# Supplementary Note: Stepwise Replacements in a Nanobody Against a DUF3558 Domain-Containing Protein

Target, DUF3558 domain-containing protein from *Antrihabitans stalagmiti* (possibly one domain of it): MGGASVQESAAAATQFGAFYGECGSIDTAAVVQITGYSGLELVANNGIKCRWETPTGSPYVMFTWFRGSPFEREREVAIRSGKIVEDIEIDGHRAFTSAADGICQVGIADGADFIHWLVRTDTTGVAAASCDTAIGLGERTIGA

Starting binder, a nanobody of 112 residues: EVQLVESGGGLVQAGGSLRLSCVASGITISNRAMAWYRQPPGNERDWVATIIRGTTNYADSVKGRFTVSRDNAKNTLYLQMNSLEPEDTATYYCWDIRKQIWGQGTLVTVSS

The predicted pose of the binder on its target:
């Protein structure tokens, strides 16, 4: 729930989304399988924010679960930062991709929560153009 | 109910080719994150290939020889296997990454 019209009404119901578990219930093997990046290691994990990276620090993958963060605000921030933003839907949830400079981010609404995946590609020409793998991570999280 | 049904396995000579099929029901596979795994006799399941929307990734051992693809009209995932080696002998499984659902598997035997 978000957007100016909802906040103007002040009737917006704040409903937290589902519980997704630590790192969205996605382990390192699944991250490697989905992204194709071998050698990733989980280097930071506080349950709701998780980072995987190779020993050189790139490529890397981040999961962040924002409880109580309005989807529309996050989407608008991405648009105003000049990134290429595309609206999508993941398993009935509103979502968007945000791409720039070898990074793709996927933001997914779930009630009052915002699920975020970030994939940083190797700079050597991976047209992974590719929000595909970040979308796959999001699909895995929502379907879990 | 989601079901994945693999087919196309069989006996093939080394150097040969085979195409496996995975027909899905209960889901639409178009743009969906899908994978192929294989389980050699007496061993653990190994990842083979992943297709997520238009992006494909392959295990090093099959890169350049195997190609994953899909036919959205038939709701079918394919694994084209070329230049087969005896080490490719395994039961091959289709996998729905989102629902974490396996198919029943199809056996591929590569003879030398």
């Amino acid at each position: 729930m978000g957007g100016a019209s909802v906040q103007e009404s002040a009737a917006a119901a704040t409903q937290f989304g589902a519980f997704y578990g630590e790192c969205g219930s996605i382990d390192t093997a699944a991250v490697v399988q989905i992204t194709g990046y071998s050698g990733l290691e989980l280097v930071a994990n506080n349950g709701i924010k998780c980072r995987w990276e190779t020993p050189t620090g790139s490529p890397y993958v981040m999961f962040t679960w924002f409880r109580g963060s309005p989807f529309e605000r996050e989407r608008e921030v991405a648009i105003r930062s000049g990134k290429i933003v595309e609206d999508i839907e993941i398993d009935g949830h509103r979502a968007f991709t945000s791409a720039a400079d070898g990074i793709c981010q996927v933001g997914i609404a779930d009630g009052a929560d915002f699920i975020h995946w970030l994939v940083r590609t190797d700079t050597t020409g991976v047209a992974a153009a590719s929000c595909d793998t970040a979308i796959g991570l999001g699909e895995r999280t929502i379907g879990a | 109910e989601v079901q994945l049904v693999e087919s196309g396995g069989g006996l093939v000579q080394a150097g040969g080719s085979l195409r496996l099929s995975c027909v899905a029901s209960g889901i639409t596979i178009s743009n969906r994150a899908m994978a192929w795994y294989r389980q050699p006799p007496g061993n653990e399941r190994d990842w083979v290939a992943t297709i997520i929307r238009g992006t494909t990734n392959y295990a090093d051992s099959v890169k350049g020889r195997f190609t994953v693809s899909r036919d959205n009209a038939k709701n079918t995932l394919y694994l084209q296997m070329n230049s087969l080696e005896p080490e490719d002998t395994a039961t091959y499984y289709c996998w729905d990454i989102r629902k974490q659902i396996w198919g029943q598997g199809t056996l591929v035997t590569v003879s030398s």

All structures and binding effects reported here are predictions; none were measured. Residues are numbered sequentially along each chain, not by an antibody scheme.

The site on the target combined helical residues (Gln33, Ile34, Thr35, Asp132, Thr133, Ile135, Gly136, Glu139, Arg140, Gly143) with loop residues (Gly36, Asp91, Ala144). It thus offered a greasy patch around Ile34 beside acidic and basic side chains. In the starting model, the binder's second CDR loop covered Ile34 and Asp132: Ile52 packed on both, while Gly54 and Thr55 hydrogen-bonded to Asp132. In the third CDR loop, Arg98 formed a salt bridge with target Asp91, and Gln100 hydrogen-bonded to target Arg140. Each step below was compared with the running best, which at first was the starting design.

## Step 1. Arginine in place of Ala33, proline in place of Gly54

Upon these replacements, the complex with the target was predicted to form less readily, and the running best was kept. Ala33, in the first CDR loop, had only grazed target Glu139. Gly54 had hydrogen-bonded to Asp132 through its backbone. The variant could not be placed reliably, so its new contacts are unknown. Proline's rigid ring may have disturbed the backbone at 54, though the two changes were not separated.

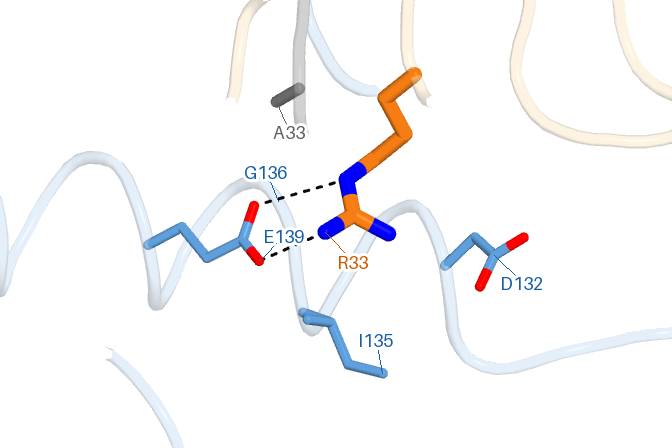
Arginine in place of Ala33, with the old side chain in gray, the new one in orange, and target residues Asp132, Ile135, Gly136 and Glu139 in blue. Each close-up shows one of several predicted models, with close polar atoms joined by dashes; the text goes by what most predictions agree on, which may be fewer bonds.

## Step 2. Phenylalanine in place of Ile52, alanine in place of Gln100

Against the target, this variant was predicted to perform worse than the running best, which stayed unchanged. Ile52 had packed on target Ile34, Asp132 and Gly136, and Gln100 had both packed on and hydrogen-bonded to Arg140. No trustworthy placement emerged for the variant. Alanine is too short to replace glutamine's polar contact, which may have contributed; the effect of the bulkier phenylalanine remains unresolved.

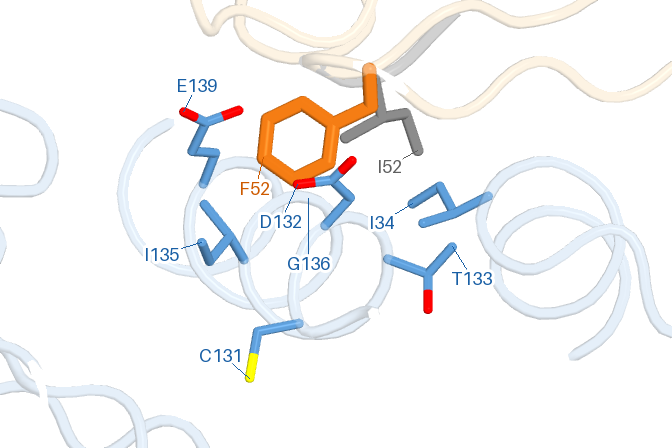
Phenylalanine in place of Ile52, laid onto the earlier design's pose, near target residues Ile34, Asp132, Gly136 and Glu139.

## Step 3. Isoleucine in place of Arg98, arginine in place of Gln100

The effect of this pair on binding was predicted to be strongly positive, and both replacements were carried forward. Arg98 gave up its salt bridge with target Asp91, and Ile98 packed on Glu139 and Gly143 instead. Arg100 still packed on target Arg140, but without glutamine's hydrogen bond and with two like charges close together. These contacts do not readily explain so large a gain, nor do they show which replacement drove it.

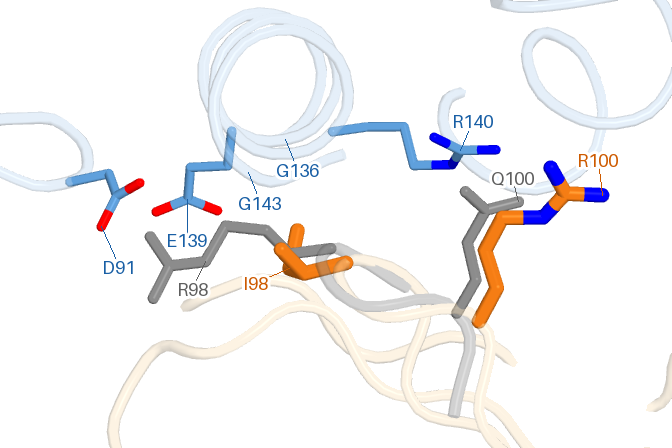
Isoleucine in place of Arg98 and arginine in place of Gln100, near target residues Asp91, Glu139, Arg140 and Gly143.

## Step 4. Arginine in place of Thr50, serine in place of Asn57

Honestly, this mutant looked like a large step backward in the predictions, and it was dropped. In the running best, the side chains of Thr50 and Asn57 hydrogen-bonded to the target backbone at Gln33 and Thr35 respectively, and Asn57 also packed on Gly36. The variant's pose was too uncertain to show what replaced these contacts. Arginine's added bulk and charge at 50 may have been poorly accommodated.

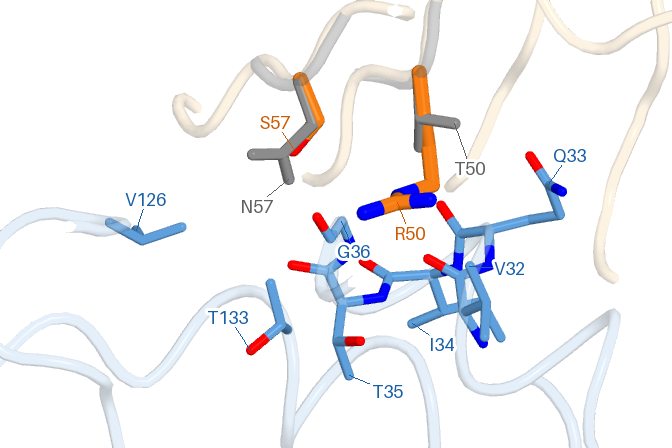
Arginine in place of Thr50 and serine in place of Asn57, laid onto the earlier design's pose, near target residues Gln33, Ile34, Thr35 and Gly36.

## Step 5. Serine in place of Thr55, aspartate in place of Asn57

The binder was altered by serine at 55 and aspartate at 57. Its predicted grip on the target was thereby greatly loosened, and the running best stood. Thr55 had packed on target Asp132 and hydrogen-bonded to it through both backbone and side chain; Asn57 had served Thr35 and Gly36. The new contacts could not be read with confidence. Serine keeps the hydroxyl, so one plausible factor is the negative charge brought by Asp57 into a loop already facing Asp132.

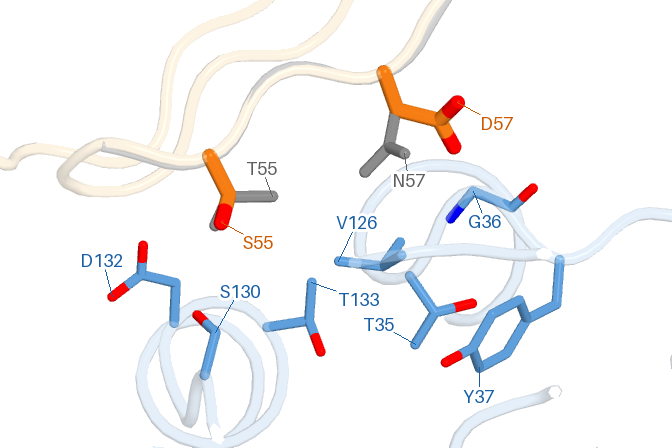
Serine in place of Thr55 and aspartate in place of Asn57, laid onto the earlier design's pose, near target residues Thr35, Gly36 and Asp132.

## Step 6. Histidine in place of Thr50, glutamate in place of Arg100

The model said that this pair strongly weakens the interface with the target, so neither replacement was kept. His50 preserved the side-chain hydrogen bond to the backbone of Gln33. Glu100 even exchanged a like-charge encounter for a salt bridge with target Arg140, and binder Lys99 gained a hydrogen bond to the backbone of Gly143. Elsewhere, Asn57 lost its contacts with Thr35 and Gly36, and Ile52 lost Gly136. Those losses may matter, but they hardly account for the size of the drop.

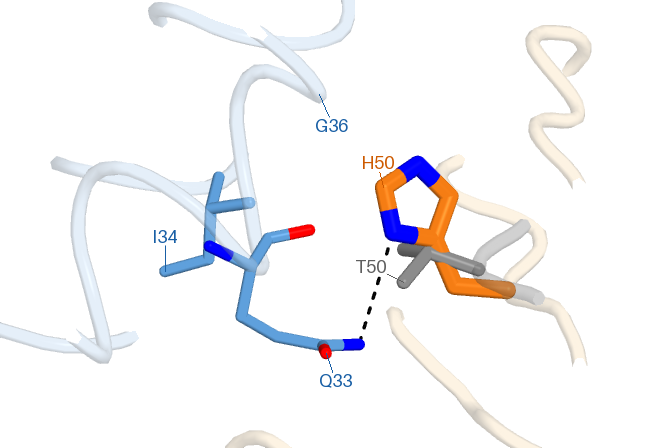
Histidine in place of Thr50, near target residues Gln33, Ile34 and Gly36.

## Step 7. Isoleucine in place of Thr50, leucine in place of Ile52

Upon this pair of replacements, the complex was predicted to form more readily, and both were carried forward. Thr50's hydrogen bond to Gln33 gave way to packing of Ile50 on target Ile34. Leu52 stayed on Ile34 and Asp132, exchanging Gly136 for Thr133. Asn57 now hydrogen-bonded to the backbone of Gln33 and Ile34 rather than Thr35. Added greasy contact with Ile34 is a reasonable explanation, though the two replacements were not tested apart.

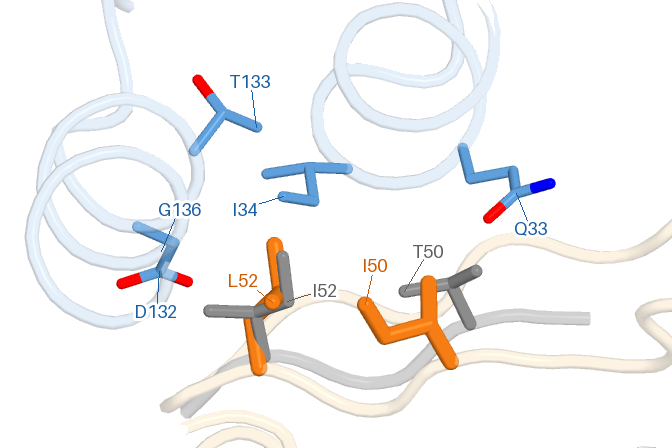
Isoleucine in place of Thr50 and leucine in place of Ile52, near target residues Gln33, Ile34, Asp132 and Thr133.

## Step 8. Tryptophan in place of Leu52, leucine in place of Thr55

Against the target, this variant was predicted to perform far worse than the running best, and it was set aside. Leu52 had packed on Ile34, Asp132 and Thr133, while Thr55 held Asp132 by hydrogen bonds and packing. The variant's arrangement at the interface was not dependable. Leucine at 55 cannot supply a side-chain hydrogen bond to Asp132, a likely cost; tryptophan's large ring system may have added another.

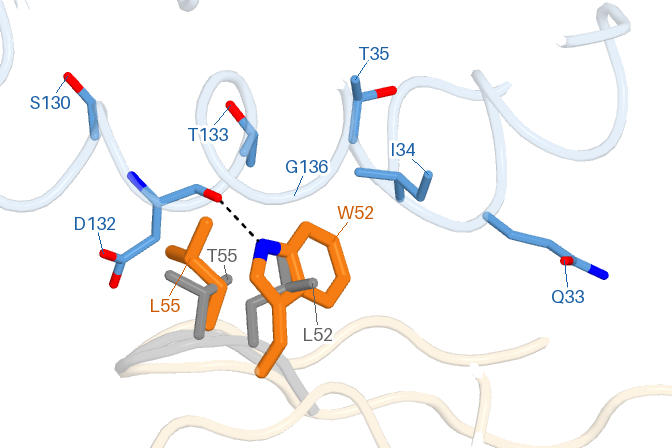
Tryptophan in place of Leu52 and leucine in place of Thr55, near target residues Ile34, Asp132, Thr133 and Gly136.

## Step 9. Tyrosine in place of Leu52, histidine in place of Ile98

The effect of this pair on binding was predicted to be strongly negative, leaving the running best in place. Leu52 had its contacts with Ile34, Asp132 and Thr133, and Ile98 now packed on target Asp91 and Glu139. What the new side chains touched could not be established. Both are more polar than the residues they replaced, which may suit these packing positions less well.

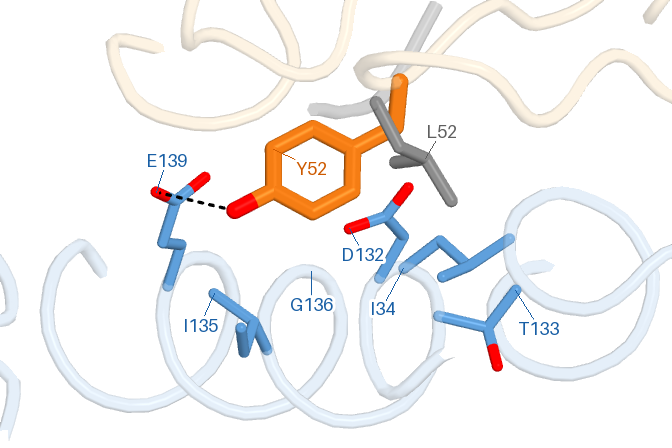
Tyrosine in place of Leu52, near target residues Ile34, Asp132, Thr133 and Glu139.

## Step 10. Methionine in place of Leu52, methionine in place of Ile98

Honestly, this double mutant looked like a wash in the predictions, and the running best was retained. Met52 packed on the same target residues as Leu52: Ile34, Asp132 and Thr133. Met98 likewise kept Ile98's contacts with Asp91 and Glu139. Methionine is also greasy and of similar size, which probably explains the near-equivalence.

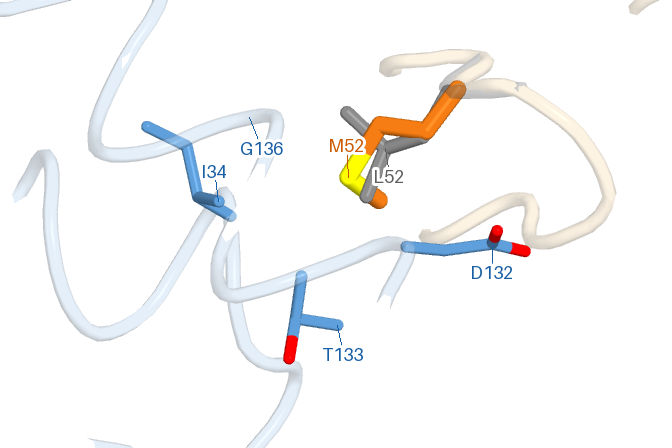
Methionine in place of Leu52, near target residues Ile34, Asp132, Thr133 and Gly136.

## Step 11. Proline in place of Ile50, serine in place of Ile98

The binder was altered by proline at 50 and serine at 98. Its grip on the target was thereby greatly loosened, according to the predictions, and neither replacement was kept. Ile50 had packed on Ile34, and Ile98 on Asp91 and Glu139. The variant's pose was too doubtful to interpret. Serine is smaller and more polar than isoleucine, so lost packing at 98 is one plausible cause.

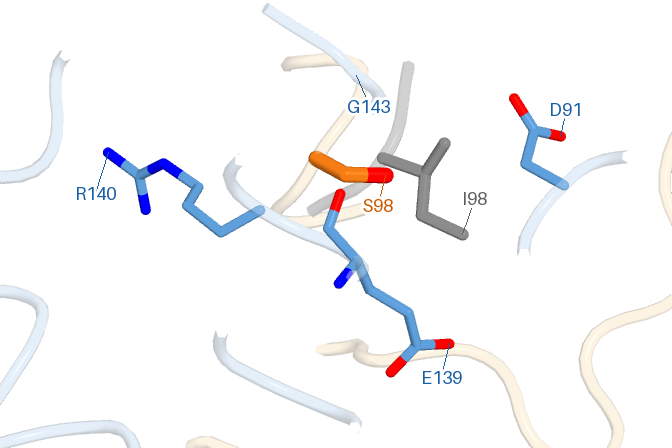
Serine in place of Ile98, laid onto the earlier design's pose, near target residues Asp91, Glu139, Arg140 and Gly143.

## Step 12. Tyrosine in place of Arg53, isoleucine in place of Arg100

The model said that this pair strongly weakens the interface, and the running best remained. Arg53 had packed on target Ile135. Arg100 had packed on Ala144 and hydrogen-bonded through its side chain to the backbone of Arg140, despite the like charge nearby. The replacement contacts were left undetermined. Isoleucine cannot make that side-chain hydrogen bond, which may be part of the loss.

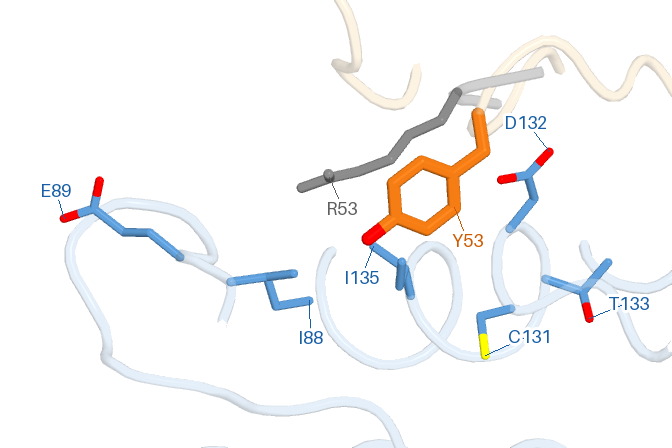
Tyrosine in place of Arg53, laid onto the earlier design's pose, near target residues Asp132, Thr133 and Ile135.

## Step 13. Serine in place of Gly54, alanine in place of Arg100

Upon these replacements, the complex was predicted to form far less readily, and both were discarded. Ser54 kept the backbone hydrogen bond to Asp132 and added one from its side chain. Ala100, by contrast, had no steady contact with the target, losing Arg100's reach to Arg140 and Ala144. The shortened side chain at 100 is therefore the likelier source of the loss, though the pair was not separated.

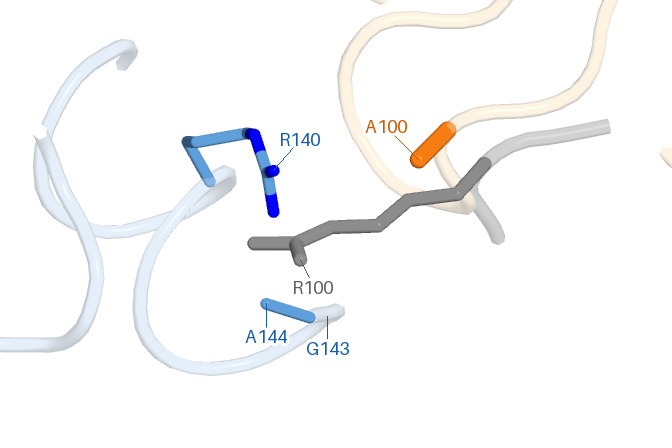
Alanine in place of Arg100, near target residues Arg140, Gly143 and Ala144.

## Step 14. Threonine in place of Gly54, methionine in place of Ile97

Against the target, this variant was predicted to perform better than the running best, and both replacements were carried forward. Thr54 retained the backbone hydrogen bond to Asp132 and added a side-chain one. Ile97 had packed on Arg140; Met97 packed there and also on Ile34, Gly136 and Glu139. The backbone hydrogen bond from Ala33 to Glu139 was lost. Methionine's longer, flexible side chain plausibly helped it reach more of the surface, but the shares of the two replacements are unknown.

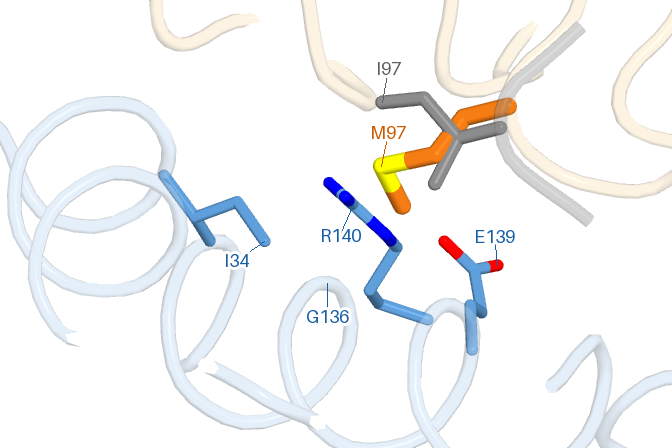
Methionine in place of Ile97, near target residues Ile34, Gly136, Glu139 and Arg140.

## Step 15. Histidine in place of Arg53, glutamate in place of Arg100

The effect of this pair on binding was predicted to be strongly negative, and the running best stood. His53 gave up Ile135 for a marginal contact with Asp132. Glu100 formed a salt bridge with target Arg140 but lost the hydrogen bond to its backbone and the packing on Ala144. Tyr37 gained a hydrogen bond to Gln33, while Leu52 lost Ile34. The weakened packing may have outweighed the new polar contacts.

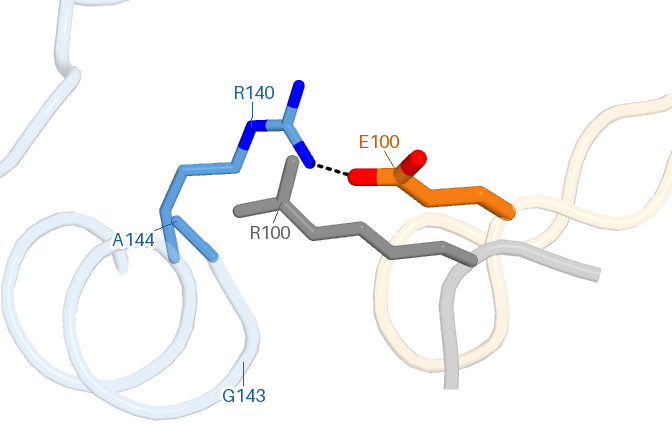
Glutamate in place of Arg100, near target residues Arg140, Gly143 and Ala144.

## Step 16. Asparagine in place of Arg53, glycine in place of Arg100

Honestly, this mutant looked like a large step backward in the predictions, and it was not adopted. Asn53 packed on Asp132 rather than Ile135. Gly100 made no lasting contact with the target, whereas Arg100 had engaged Arg140 and Ala144. Glycine has no side chain with which to replace those contacts, a probable contribution to the loss.

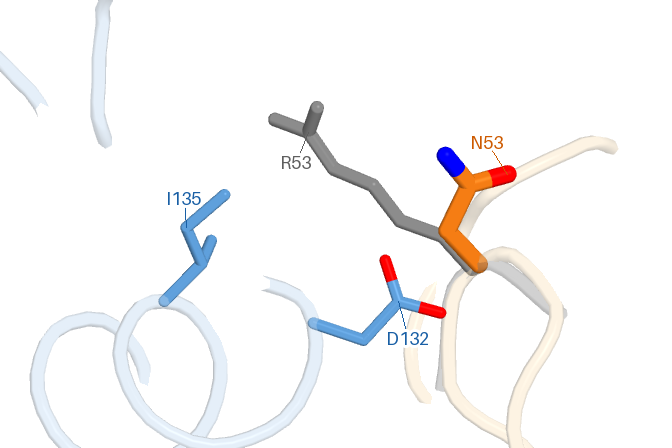
Asparagine in place of Arg53, near target residues Asp132 and Ile135.

## Step 17. Asparagine in place of Arg53, glutamate in place of Met97

The binder was altered by asparagine at 53 and glutamate at 97. Its predicted grip on the target was thereby greatly loosened, and the running best was kept. Asn53 again moved from Ile135 to Asp132. Glu97 made a salt bridge with target Arg140 but gave up Met97's packing on Ile34, Gly136 and Glu139. A charged side chain is a poor substitute for greasy contact with Ile34, which may explain part of the drop.

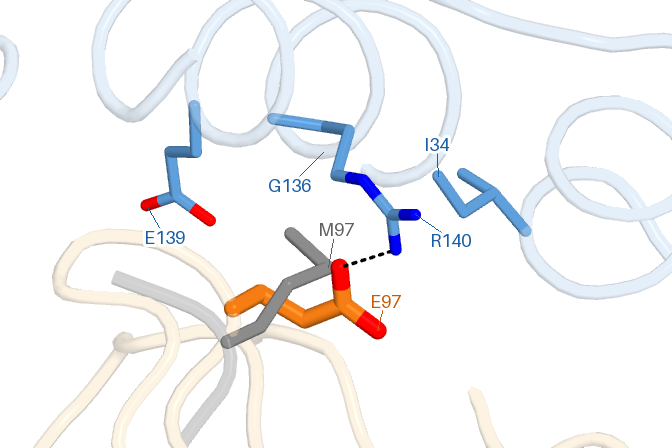
Glutamate in place of Met97, near target residues Ile34, Gly136, Glu139 and Arg140.

## Step 18. Glycine in place of Leu52, alanine in place of Arg100

The model said that this pair strongly weakens the interface with the target, and neither replacement was carried forward. Leu52 had packed on Ile34, Asp132 and Thr133; Arg100 had contacted Arg140 and Ala144. The variant's pose could not be trusted. Both replacements remove most or all of a side chain, so lost contact at either position is a plausible cause.

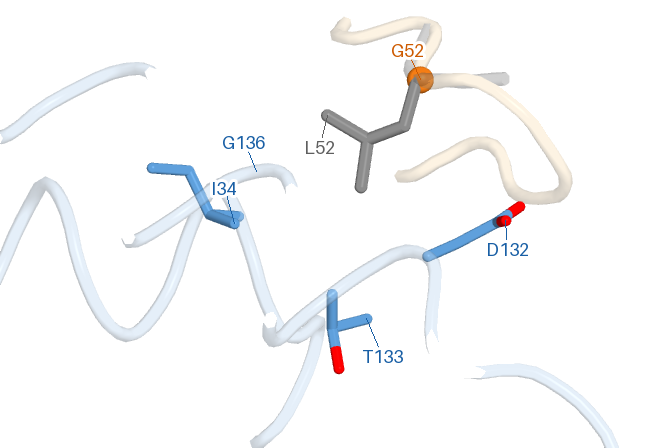
Glycine in place of Leu52, laid onto the earlier design's pose, near target residues Ile34, Asp132, Thr133 and Gly136.

## The overall best design

The overall best was the design from Step 14, predicted to bind far better than the start. It carried Ile50, Leu52, Thr54, Met97, Ile98 and Arg100.

Final binder: EVQLVESGGGLVQAGGSLRLSCVASGITISNRAMAWYRQPPGNERDWVAIILRTTTNYADSVKGRFTVSRDNAKNTLYLQMNSLEPEDTATYYCWDMIKRIWGQGTLVTVSS

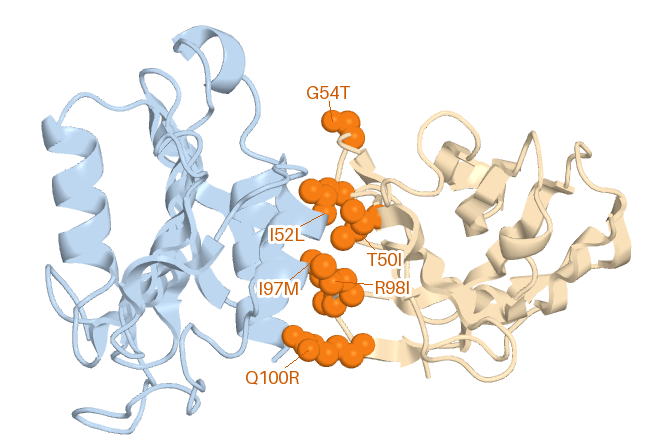
The whole final complex, with the target in pale blue, the binder in pale orange, and the side chains that differ from the start as orange spheres.

## What this target wants from a binder

The predictions favor a greasy, medium-sized side chain at 52, facing Ile34, Asp132 and Thr133. Leucine and methionine appeared interchangeable there, while phenylalanine, tyrosine, tryptophan and glycine all appeared in losing pairs. Isoleucine at 50 came in with a gain, although it made no steady contact in the final model; arginine, histidine and proline there accompanied large losses.

Asp132 calls for hydrogen-bonding partners. Threonine suits 55, and threonine at 54 arrived with a gain, whereas proline at 54 came with a loss. Serine at 54 kept the right contacts, but its partner change obscured its value. Asn57, bonded to the backbone of Gln33 and Ile34, is best left alone: serine and aspartate both fared badly in pairs.

In the third loop, methionine at 97 and isoleucine or methionine at 98 fit the surface around Glu139, while Lys99 forms a salt bridge with Asp91. Histidine or serine at 98 and glutamate at 97 are best avoided. Arginine is favored at both 53 and 100, since every replacement tried at either, once Arg100 was in place, belonged to a pair with a large predicted loss.

The broader lesson is that a new salt bridge does not guarantee a better design: glutamate at 97 or 100 paired with target Arg140, yet those variants fell far behind. Because replacements came in pairs, these position-by-position preferences remain provisional.